# Side-chain changes in a minibinder against a Glycomyces ASCH domain-containing protein

Target, an ASCH domain-containing protein from Glycomyces: MRAFTVRPPWPDLIARGGKTIENRVRRTNYTGPVAVHAGKTLAVAEWEWARKTFGPILIPRKDNLVLGAVVAVADLVDCHAAGWPSACNTAACKSWGEMGGDIWHWVLADVRPLAEPVPARGQLGLWTPDPDLTAAIEAALDCKE

Starting minibinder: KIDFSKKNIEAFRKYLNEHRKIFIETGKGLISAGKEFHEKVKDEISDESFSLIFQLELKEIQA

Modelled complex:
């Protein structure tokens, strides 16, 4: 299992809002399970725009945002350069993909929100949770019944 | 107040179409284009009207 860290409030749209494209400046060859980690730093202007645009059900109040925790698990199934023929001509990329010379689309599938967030420190890029964090994430998935 | 009109929907779609043509060449996605359009029209339409227009376009893409 790998993990990647996302700035709030965007993790809420990944976990519950159908945002299945993550925009990164780095390519990856990894495919398989990934944990979606909500970072500790909130950009208030981005939160305000997202809440106005997507609404309060998807984007919680600032004091109710999950920070510094894993919020979902997904499958990382593809990584392609933004605009790459065929691969980028999808509803997901048209909805959530950004463009630019050094933008890569990381494609997520089978997103499963955790019932309870799992506190964790974030790292840059695609990182590996230690065994204790991995076990806590797996236990949080099994509690979702 | 909500200002939901065909004129505002058409204006956003025109803006998106211009950016989609540029998207292939110079590149903005829907989120960045939406933020820029919202800022451009913030004195003309309410945030609630922008939200409805943006969500309608998102649903159209995902249909």
């Amino acid at each position: 299992m790998r993990a990647f860290t996302v700035r709030p409030p965007w993790p809420d749209l990944i976990a519950r809002g159908g945002k299945t494209i993550e925009n990164r400046v780095r390519r990856t060859n990894y495919t398989g399970p990934v944990a979606v980690h909500a970072g500790k730093t909130l950009a208030v202007a981005e939160w305000e725009w997202a809440r106005k645009t997507f609404g309060p059900i998807l984007i919680p109040r600032k004091d109710n945002l999950v920070l510094g925790a894993v919020v979902a698990v997904a499958d990382l199934v593809d990584c392609h350069a933004a605009g790459w023929p065929s691969a980028c001509n999808t509803a997901a990329c048209k909805s959530w993909g950004e463009m630019g010379g050094d933008i890569w689309h990381w494609v997520l599938a089978d997103v499963r929100p955790l019932a309870e967030p799992v506190p964790a420190r974030g790292q840059l890029g695609l990182w590996t949770p230690d065994p204790d964090l991995t076990a806590a994430i797996e236990a949080a998935l099994d509690c979702k019944e | 107040k909500i200002d939901f009109s065909k004129k505002n929907i058409e204006a956003f779609r025109k803006y998106l179409n211009e950016h989609r043509k540029i998207f292939i060449e110079t590149g903005k996605g829907l989120i960045s284009a939406g933020k820029e359009f919202h800022e451009k029209v913030k004195d003309e339409i309410s945030d609630e009207s922008f939200s409805l227009i943006f969500q309608l376009e998102l649903k159209e893409i995902q249909a």

Every structure and binding effect described here was computed, and none was measured.

## Leu30 to Ala

Leu30, in the binder's second helix, packed against the target's Ser95. With Ala there, predicted affinity fell sharply relative to the parent (the best design so far, here the starting one). The variant had no reliable docking arrangement. Ala removes most of Leu's hydrophobic bulk, which may have been needed to cover the target or support the binder's own fold.

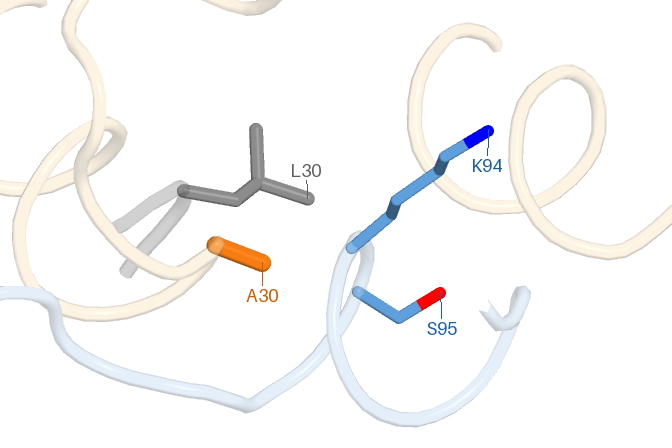
Leu30 to Ala near the target's Lys94 and Ser95, with the old side chain gray, the new one orange and target residues blue. These views use one predicted model apiece and draw its polar contacts as dashes; some don't hold up in repeat predictions, and the text doesn't count them.

## Gly29 to Ala

Gly29, in the binder loop leading into helix 2, made a backbone hydrogen bond to the target's Glu98. The Ala variant was predicted to bind far worse, and its position on the target was uncertain. Gly fits tight spaces and adopts backbone angles that other residues resist, so even a methyl group may have disturbed this turn.

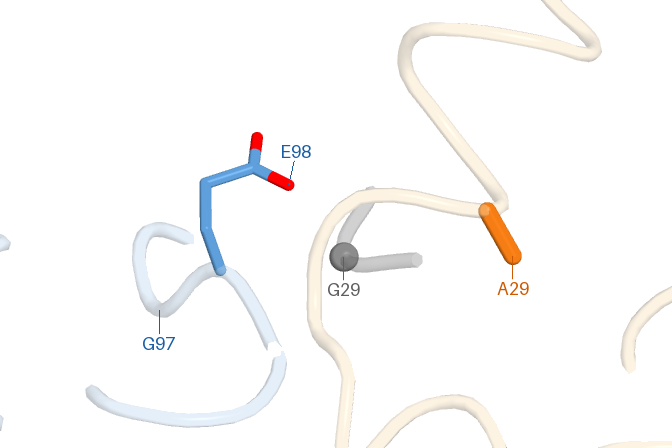
Gly29 to Ala, superimposed on the parent's pose, near the target's Gly97 and Glu98.

## Phe23 to Ile and Gly29 to Val

Phe23, in binder helix 1, rested on the target's Met99, while Gly29 supplied the backbone bond to Glu98. The prediction classed this pair as strongly affinity-reducing, with no dependable bound structure. Since Ala alone had been poorly tolerated at 29, the branched Val could account for the result. The effect of losing the Phe23 ring could not be separated out.

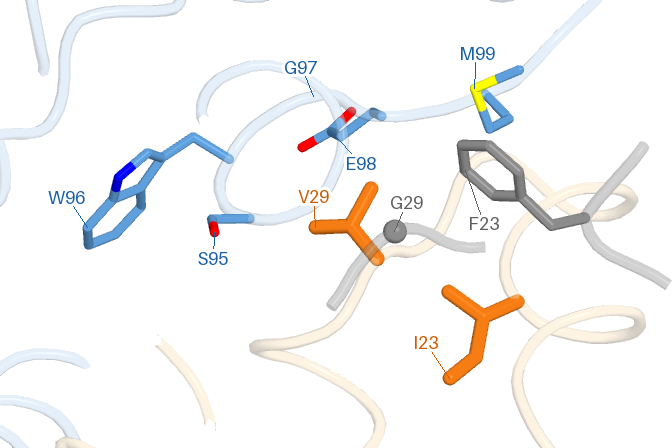
Phe23 to Ile and Gly29 to Val beside the target's Ser95 through Met99.

## Lys35 to Trp and Asp47 to Gln

Binder Lys35, in helix 2, lay against the target's Trp49. Asp47, in helix 3, packed on the target's Lys52 and formed a salt bridge with it. Together the changes made the binder bind much worse in the model, which found no convincing placement. Gln lacks the charge for a salt bridge, and Trp is far bulkier than Lys, so either could have been responsible.

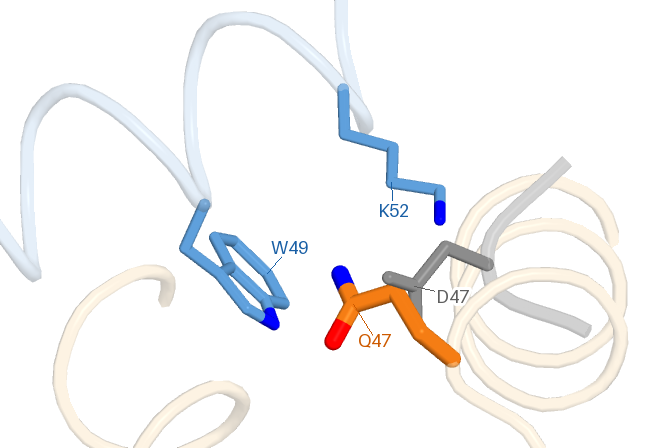
Asp47 to Gln near the target's Trp49 and Lys52.

## Ile61 to Ala

Ile61, near the end of binder helix 3, packed on the target's Ala91 and Lys94. The computed effect of Ala on binding was unfavorable.

Ala61 still touched Lys94 but no longer reached Ala91. Elsewhere, binder Leu30 lost its contact with the target's Ser95 and binder Phe50 lost Thr53, while binder Lys35 gained Trp10. The shorter side chain probably filled this edge of the site less well and let the binder shift.

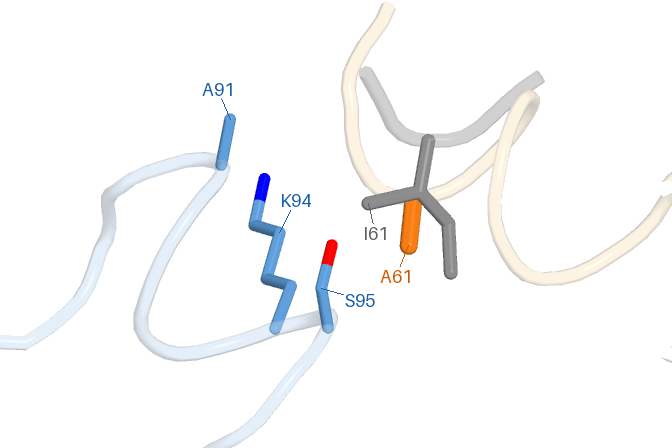
Ile61 to Ala near the target's Ala91, Lys94 and Ser95.

## Gly29 to Gln and Phe50 to Met

Binder Gly29 hydrogen-bonded to the target's Glu98, and Phe50, in helix 3, packed on the target's Trp49 and Thr53. With both replaced, expected affinity dropped steeply, and no binding mode could be trusted. Gln again put a side chain into the turn, and Met gave up a flat ring beside Trp49. Both were plausible costs, but this variant could not distinguish them.

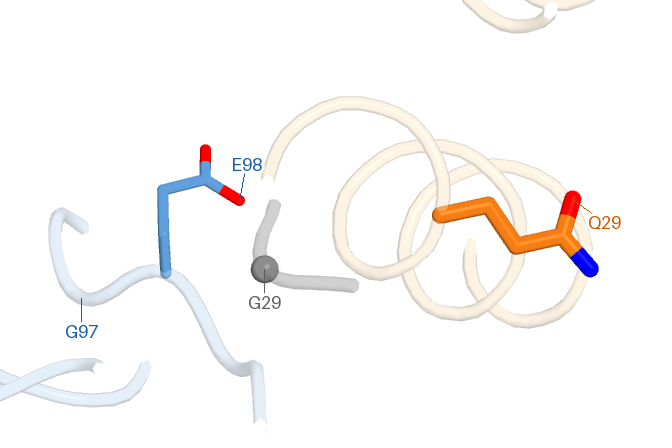
Gly29 to Gln, overlaid on the parent's pose, near the target's Gly97 and Glu98.

## Ala11 to Glu and Arg13 to Lys

Ala11 and Arg13 sat in binder helix 1, with no consistent contact with the target. This variant was predicted to bind better, and it became the parent.

Neither new residue made steady contact either, so direct interactions did not explain the gain. Glu adds a negative charge to a Lys-rich stretch and may have steadied the helix, although neither change was tested alone.

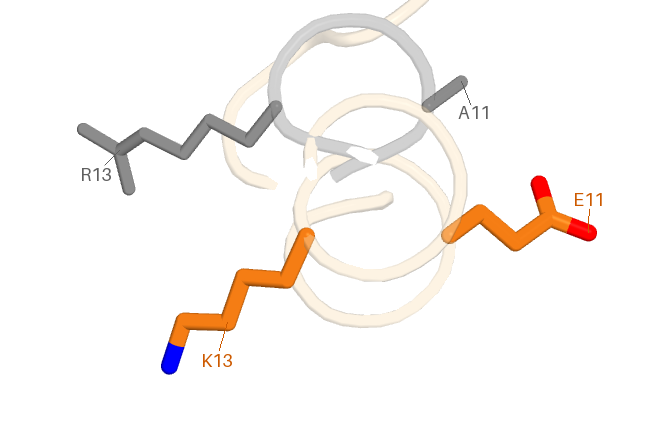
Ala11 to Glu and Arg13 to Lys, with the earlier binder overlaid on the variant's pose and no target residue close enough to draw.

## Ile31 to Asn and Asp47 to His

Ile31, in binder helix 2, packed against the target's Trp49 and Trp96, and Asp47 paired with the target's Lys52. The model rated the combination as severely affinity-reducing and could not place it with confidence. Polar Asn is a poor match for two tryptophan rings, and His lacks Asp's negative charge, so both changes may have contributed.

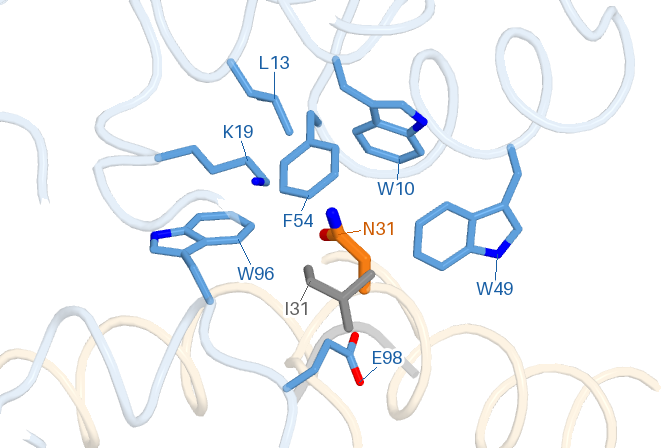
Ile31 to Asn among target residues including Trp10, Trp49, Phe54 and Trp96.

## Lys35 to His

In the current parent, binder Lys35 formed a salt bridge with the target's Glu46 as well as packing on Trp49. His made predicted binding far weaker and left the complex poorly defined. Lys can lay its carbon chain along a ring while its charged tip reaches an acid. The shorter, mostly neutral His probably could not do both.

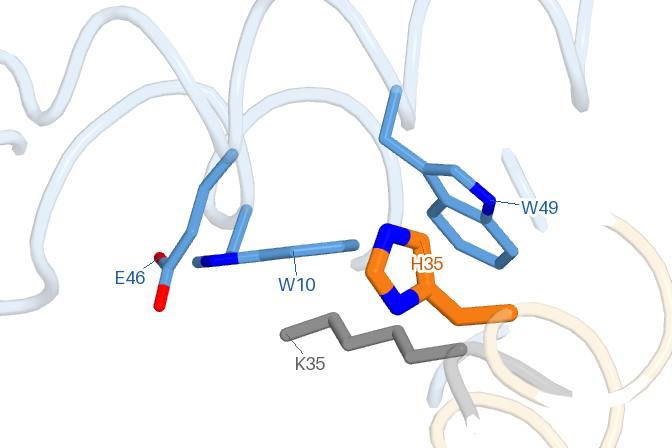
Lys35 to His near the target's Trp10, Glu46 and Trp49.

## Ser32 to Lys

Ser32, early in binder helix 2, made both backbone and side-chain hydrogen bonds with the target's Glu98. The computed effect of Lys was strongly unfavorable.

Despite its complementary charge, Lys32 held no steady contact with the target. Binder Gln62 also lost its hydrogen bond to the target's Ser95, while binder Ile31 picked up Lys19. Glu98 apparently suited a short hydrogen-bond donor close to the backbone better than a long, flexible cation.

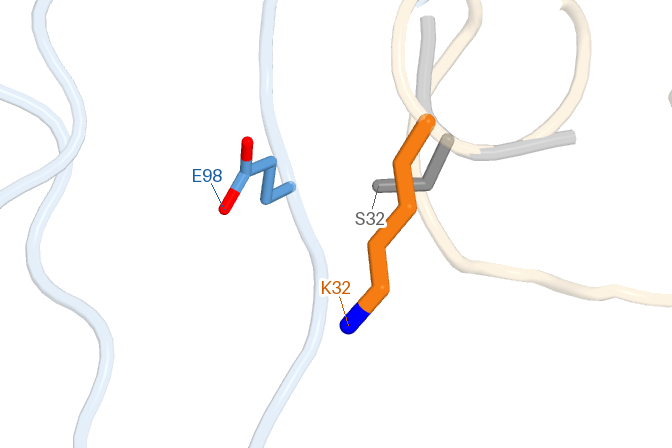
Ser32 to Lys near the target's Glu98.

## Asp47 to Tyr

This change replaced only Asp47, the binder's salt-bridge partner for the target's Lys52. With Tyr, predicted affinity fell a long way, and no credible complex emerged. An aromatic ring can sit against a lysine, but here it evidently did not make up for the carboxylate, and its size may have added a problem.

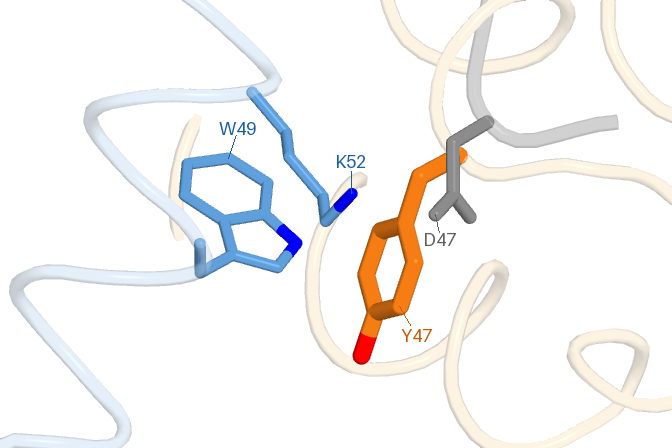
Asp47 to Tyr near the target's Trp49 and Lys52.

## Lys35 to Arg and His38 to Tyr

Binder Lys35 touched the target's Glu46 and Trp49. His38, one helical turn along, both packed on Trp49 and hydrogen-bonded to it. The variant was modelled as binding far worse, without a settled orientation. Arg keeps the charge and Tyr keeps a ring, but both are larger and place their polar atoms differently. The fit around Trp49 may have been too exact for one or both.

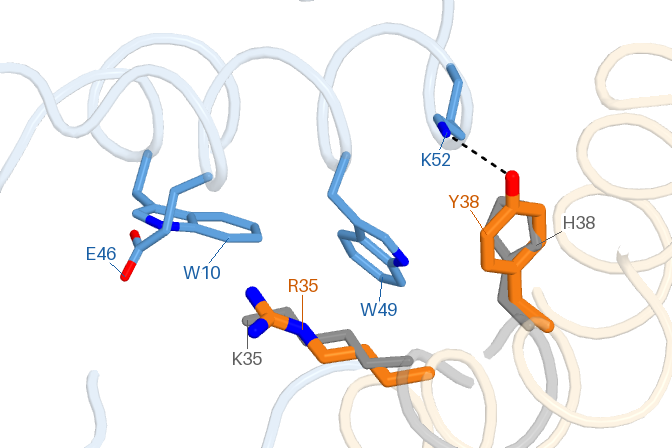
Lys35 to Arg and His38 to Tyr near the target's Trp10, Glu46, Trp49 and Lys52.

## Gly29 to Asp and Gln55 to Ser

In this parent, binder Gly29 only grazed the target's Gly97, Glu98 and Met99. Gln55, in helix 3, hydrogen-bonded to the backbone of the target's Thr53. The pair was predicted to be strongly affinity-reducing, and its docking was unresolved. Asp may have strained the turn, as suspected for the other Gly29 replacements, while also bringing negative charge near Glu98. Ser may have been too short to reach Thr53.

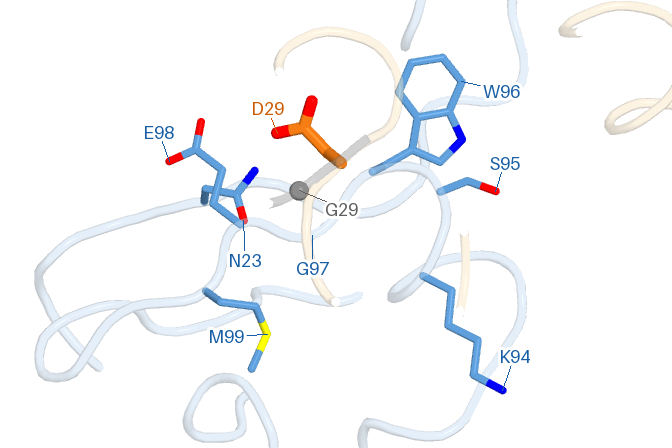
Gly29 to Asp near target residues including Trp96, Gly97, Glu98 and Met99.

## Ser32 to Tyr and Gln55 to Val

Both original binder residues made hydrogen bonds, Ser32 to the target's Glu98 and Gln55 to the backbone of Thr53. Replacing them made computed binding much poorer, with no reliable structure to inspect. Tyr holds its hydroxyl much farther out than Ser does, and Val's side chain cannot hydrogen-bond. Either anchor, or both, could have been lost.

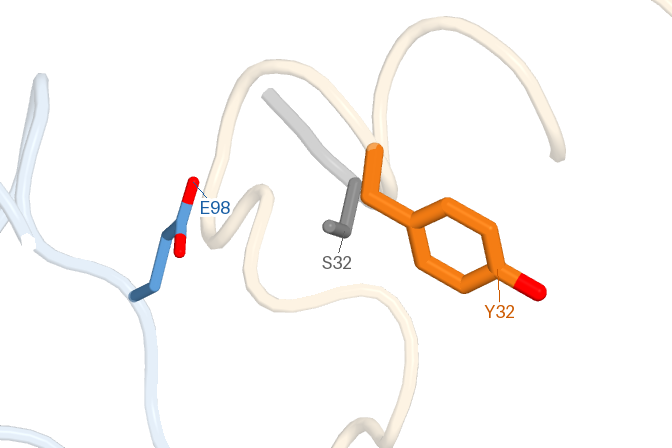
Ser32 to Tyr near the target's Glu98.

## Ile61 to Tyr

Binder Ile61 lay against the target's Ala91 and Lys94. The predicted effect of Tyr was very unfavorable, and the binder's placement became uncertain. Taken with the Ala variant, this suggested a size preference: Ala fell short of Ala91, whereas Tyr was probably too large or the wrong shape.

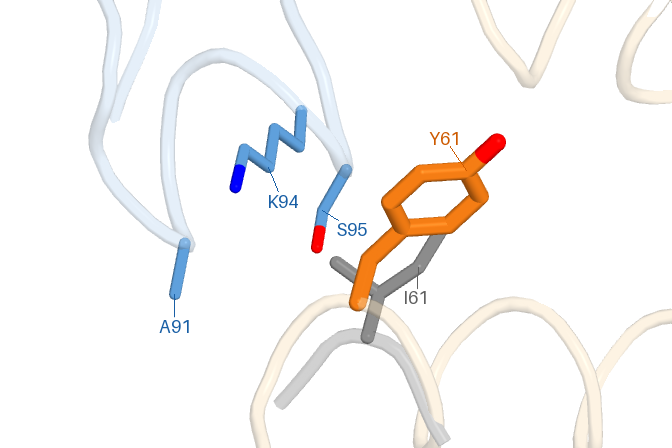
Ile61 to Tyr near the target's Ala91, Lys94 and Ser95.

## Phe50 to Thr

In this parent, binder Phe50 packed on the target's Trp49. With Thr in its place, expected affinity declined sharply, and the model gave no trustworthy complex. Thr is small, polar and less comfortable in a helix, so it probably could not replace the ring's packing. The earlier variant containing Met50 also lacked that ring, though it carried another change too.

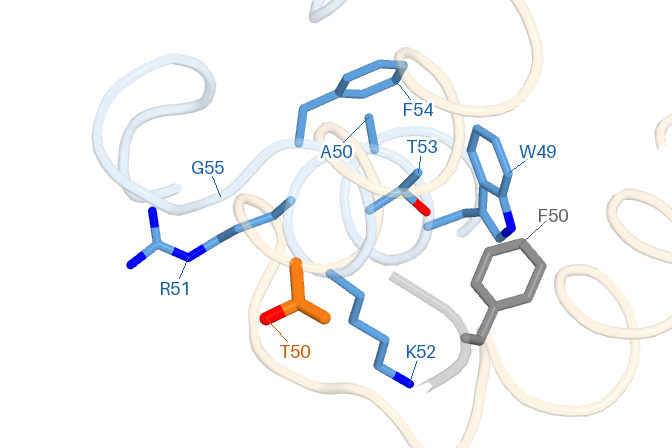
Phe50 to Thr, superimposed on the parent's pose, beside the target's Trp49 through Gly55.

## Asp47 to Ser

Binder Asp47 sat against the target's Lys52 and paired with its charge. The Ser variant was predicted to bind far worse, with no well-defined docking. Ser is small, so crowding was an unlikely cause. Gln, His, Tyr and Ser at this position all lacked the negative charge, making the lost salt bridge the simplest shared explanation.

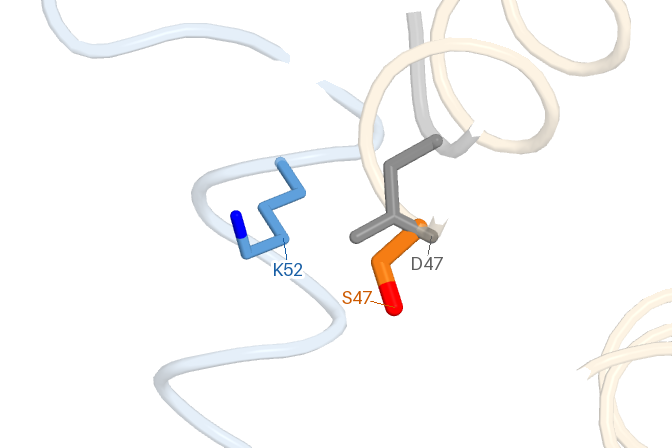
Asp47 to Ser near the target's Lys52.

## Lys7 to Asp

Lys7, in the binder loop before helix 1, had no lasting contact with the target. The model classed Asp as affinity-enhancing, and the change was carried into the parent.

Asp7 made no steady contact either, although binder Ile31 now packed on the target's Phe54. Acidic residues often stabilize the start of a helix, so the benefit may have come indirectly through the fold.

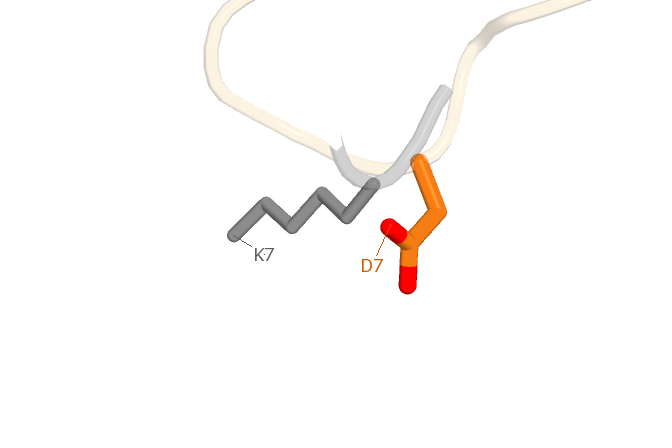
Lys7 to Asp, with no target residue near enough to show.

## Phe12 to Gln

Phe12, in binder helix 1, had no stable contact with the target. Gln improved predicted binding, and this variant became the parent.

Gln12 likewise stayed off the interface, while binder Ile31 gained packing on the target's Trp10. Exchanging a large hydrophobic ring for a polar side chain might have altered how the helices settled, but the contacts did not reveal a clear cause.

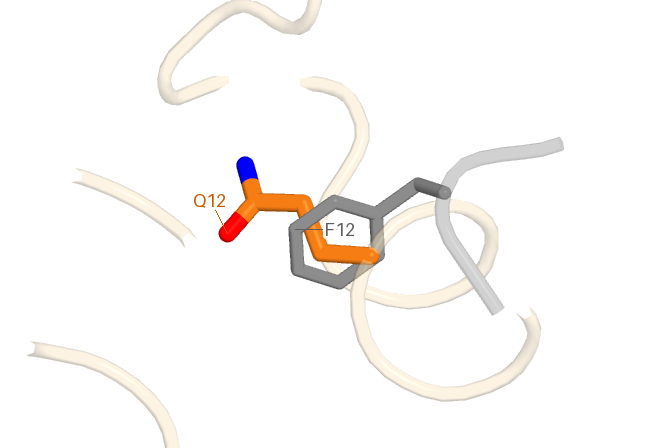
Phe12 to Gln, with the earlier binder overlaid on the variant's pose and no target residue within drawing range.

## The resulting design and what the target wants

The best design overall: KIDFSKDNIEEQKKYLNEHRKIFIETGKGLISAGKEFHEKVKDEISDESFSLIFQLELKEIQA

It carried Lys7 to Asp, Ala11 to Glu, Phe12 to Gln and Arg13 to Lys. Its interface was confidently modelled, and its predicted binding was far better than that of the starting design.

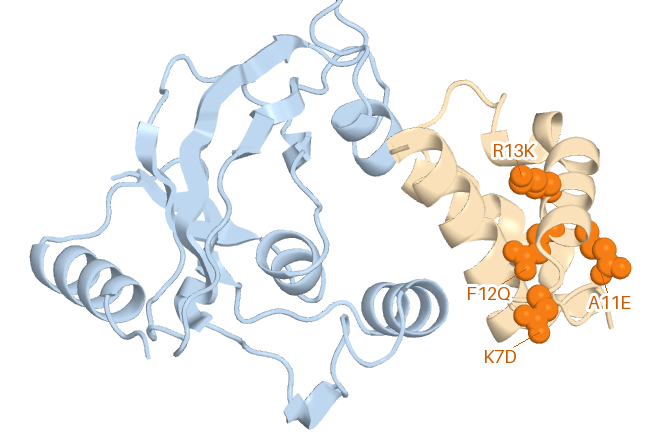
The final complex, with the target pale blue, the binder pale orange and side chains that differ from the start as orange spheres.

The predictions favored a hydrophobic center built around the target's Trp49. Binder Ile31 packed on the target's Trp10, Trp49 and Trp96, binder Phe50 on Trp49, and binder Phe54 on Trp49, Thr53 and Phe54. His38 added a ring and a hydrogen bond to Trp49. Along the edge, medium-sized aliphatic side chains suited the site: binder Leu30 and Leu58 on the target's Ser95, and Ile61 on its Ala91 and Lys94.

Around that center, the predictions favored precisely sized polar partners: an acid at binder position 47 for the target's Lys52, Lys at 35 for Glu46, and Ser at 32 for Glu98, with Gly kept in the turn at 29. Binder Ser51 and Gln55 hydrogen-bonded to the target's Thr53 backbone, and Gln62 to its Ser95. Ser51, Phe54, Leu58 and Gln62 were never varied, and Ile31, His38 and Gln55 changed only in pairs, so their individual importance is less certain.

The predictions argued against adding a side chain at binder position 29, removing the charge at 35 or 47, shrinking 30, 50 or 61, and putting bulky residues at 32 or 61. Every predicted gain came from leaving the interface residues intact and placing polar or charged side chains in and just before helix 1.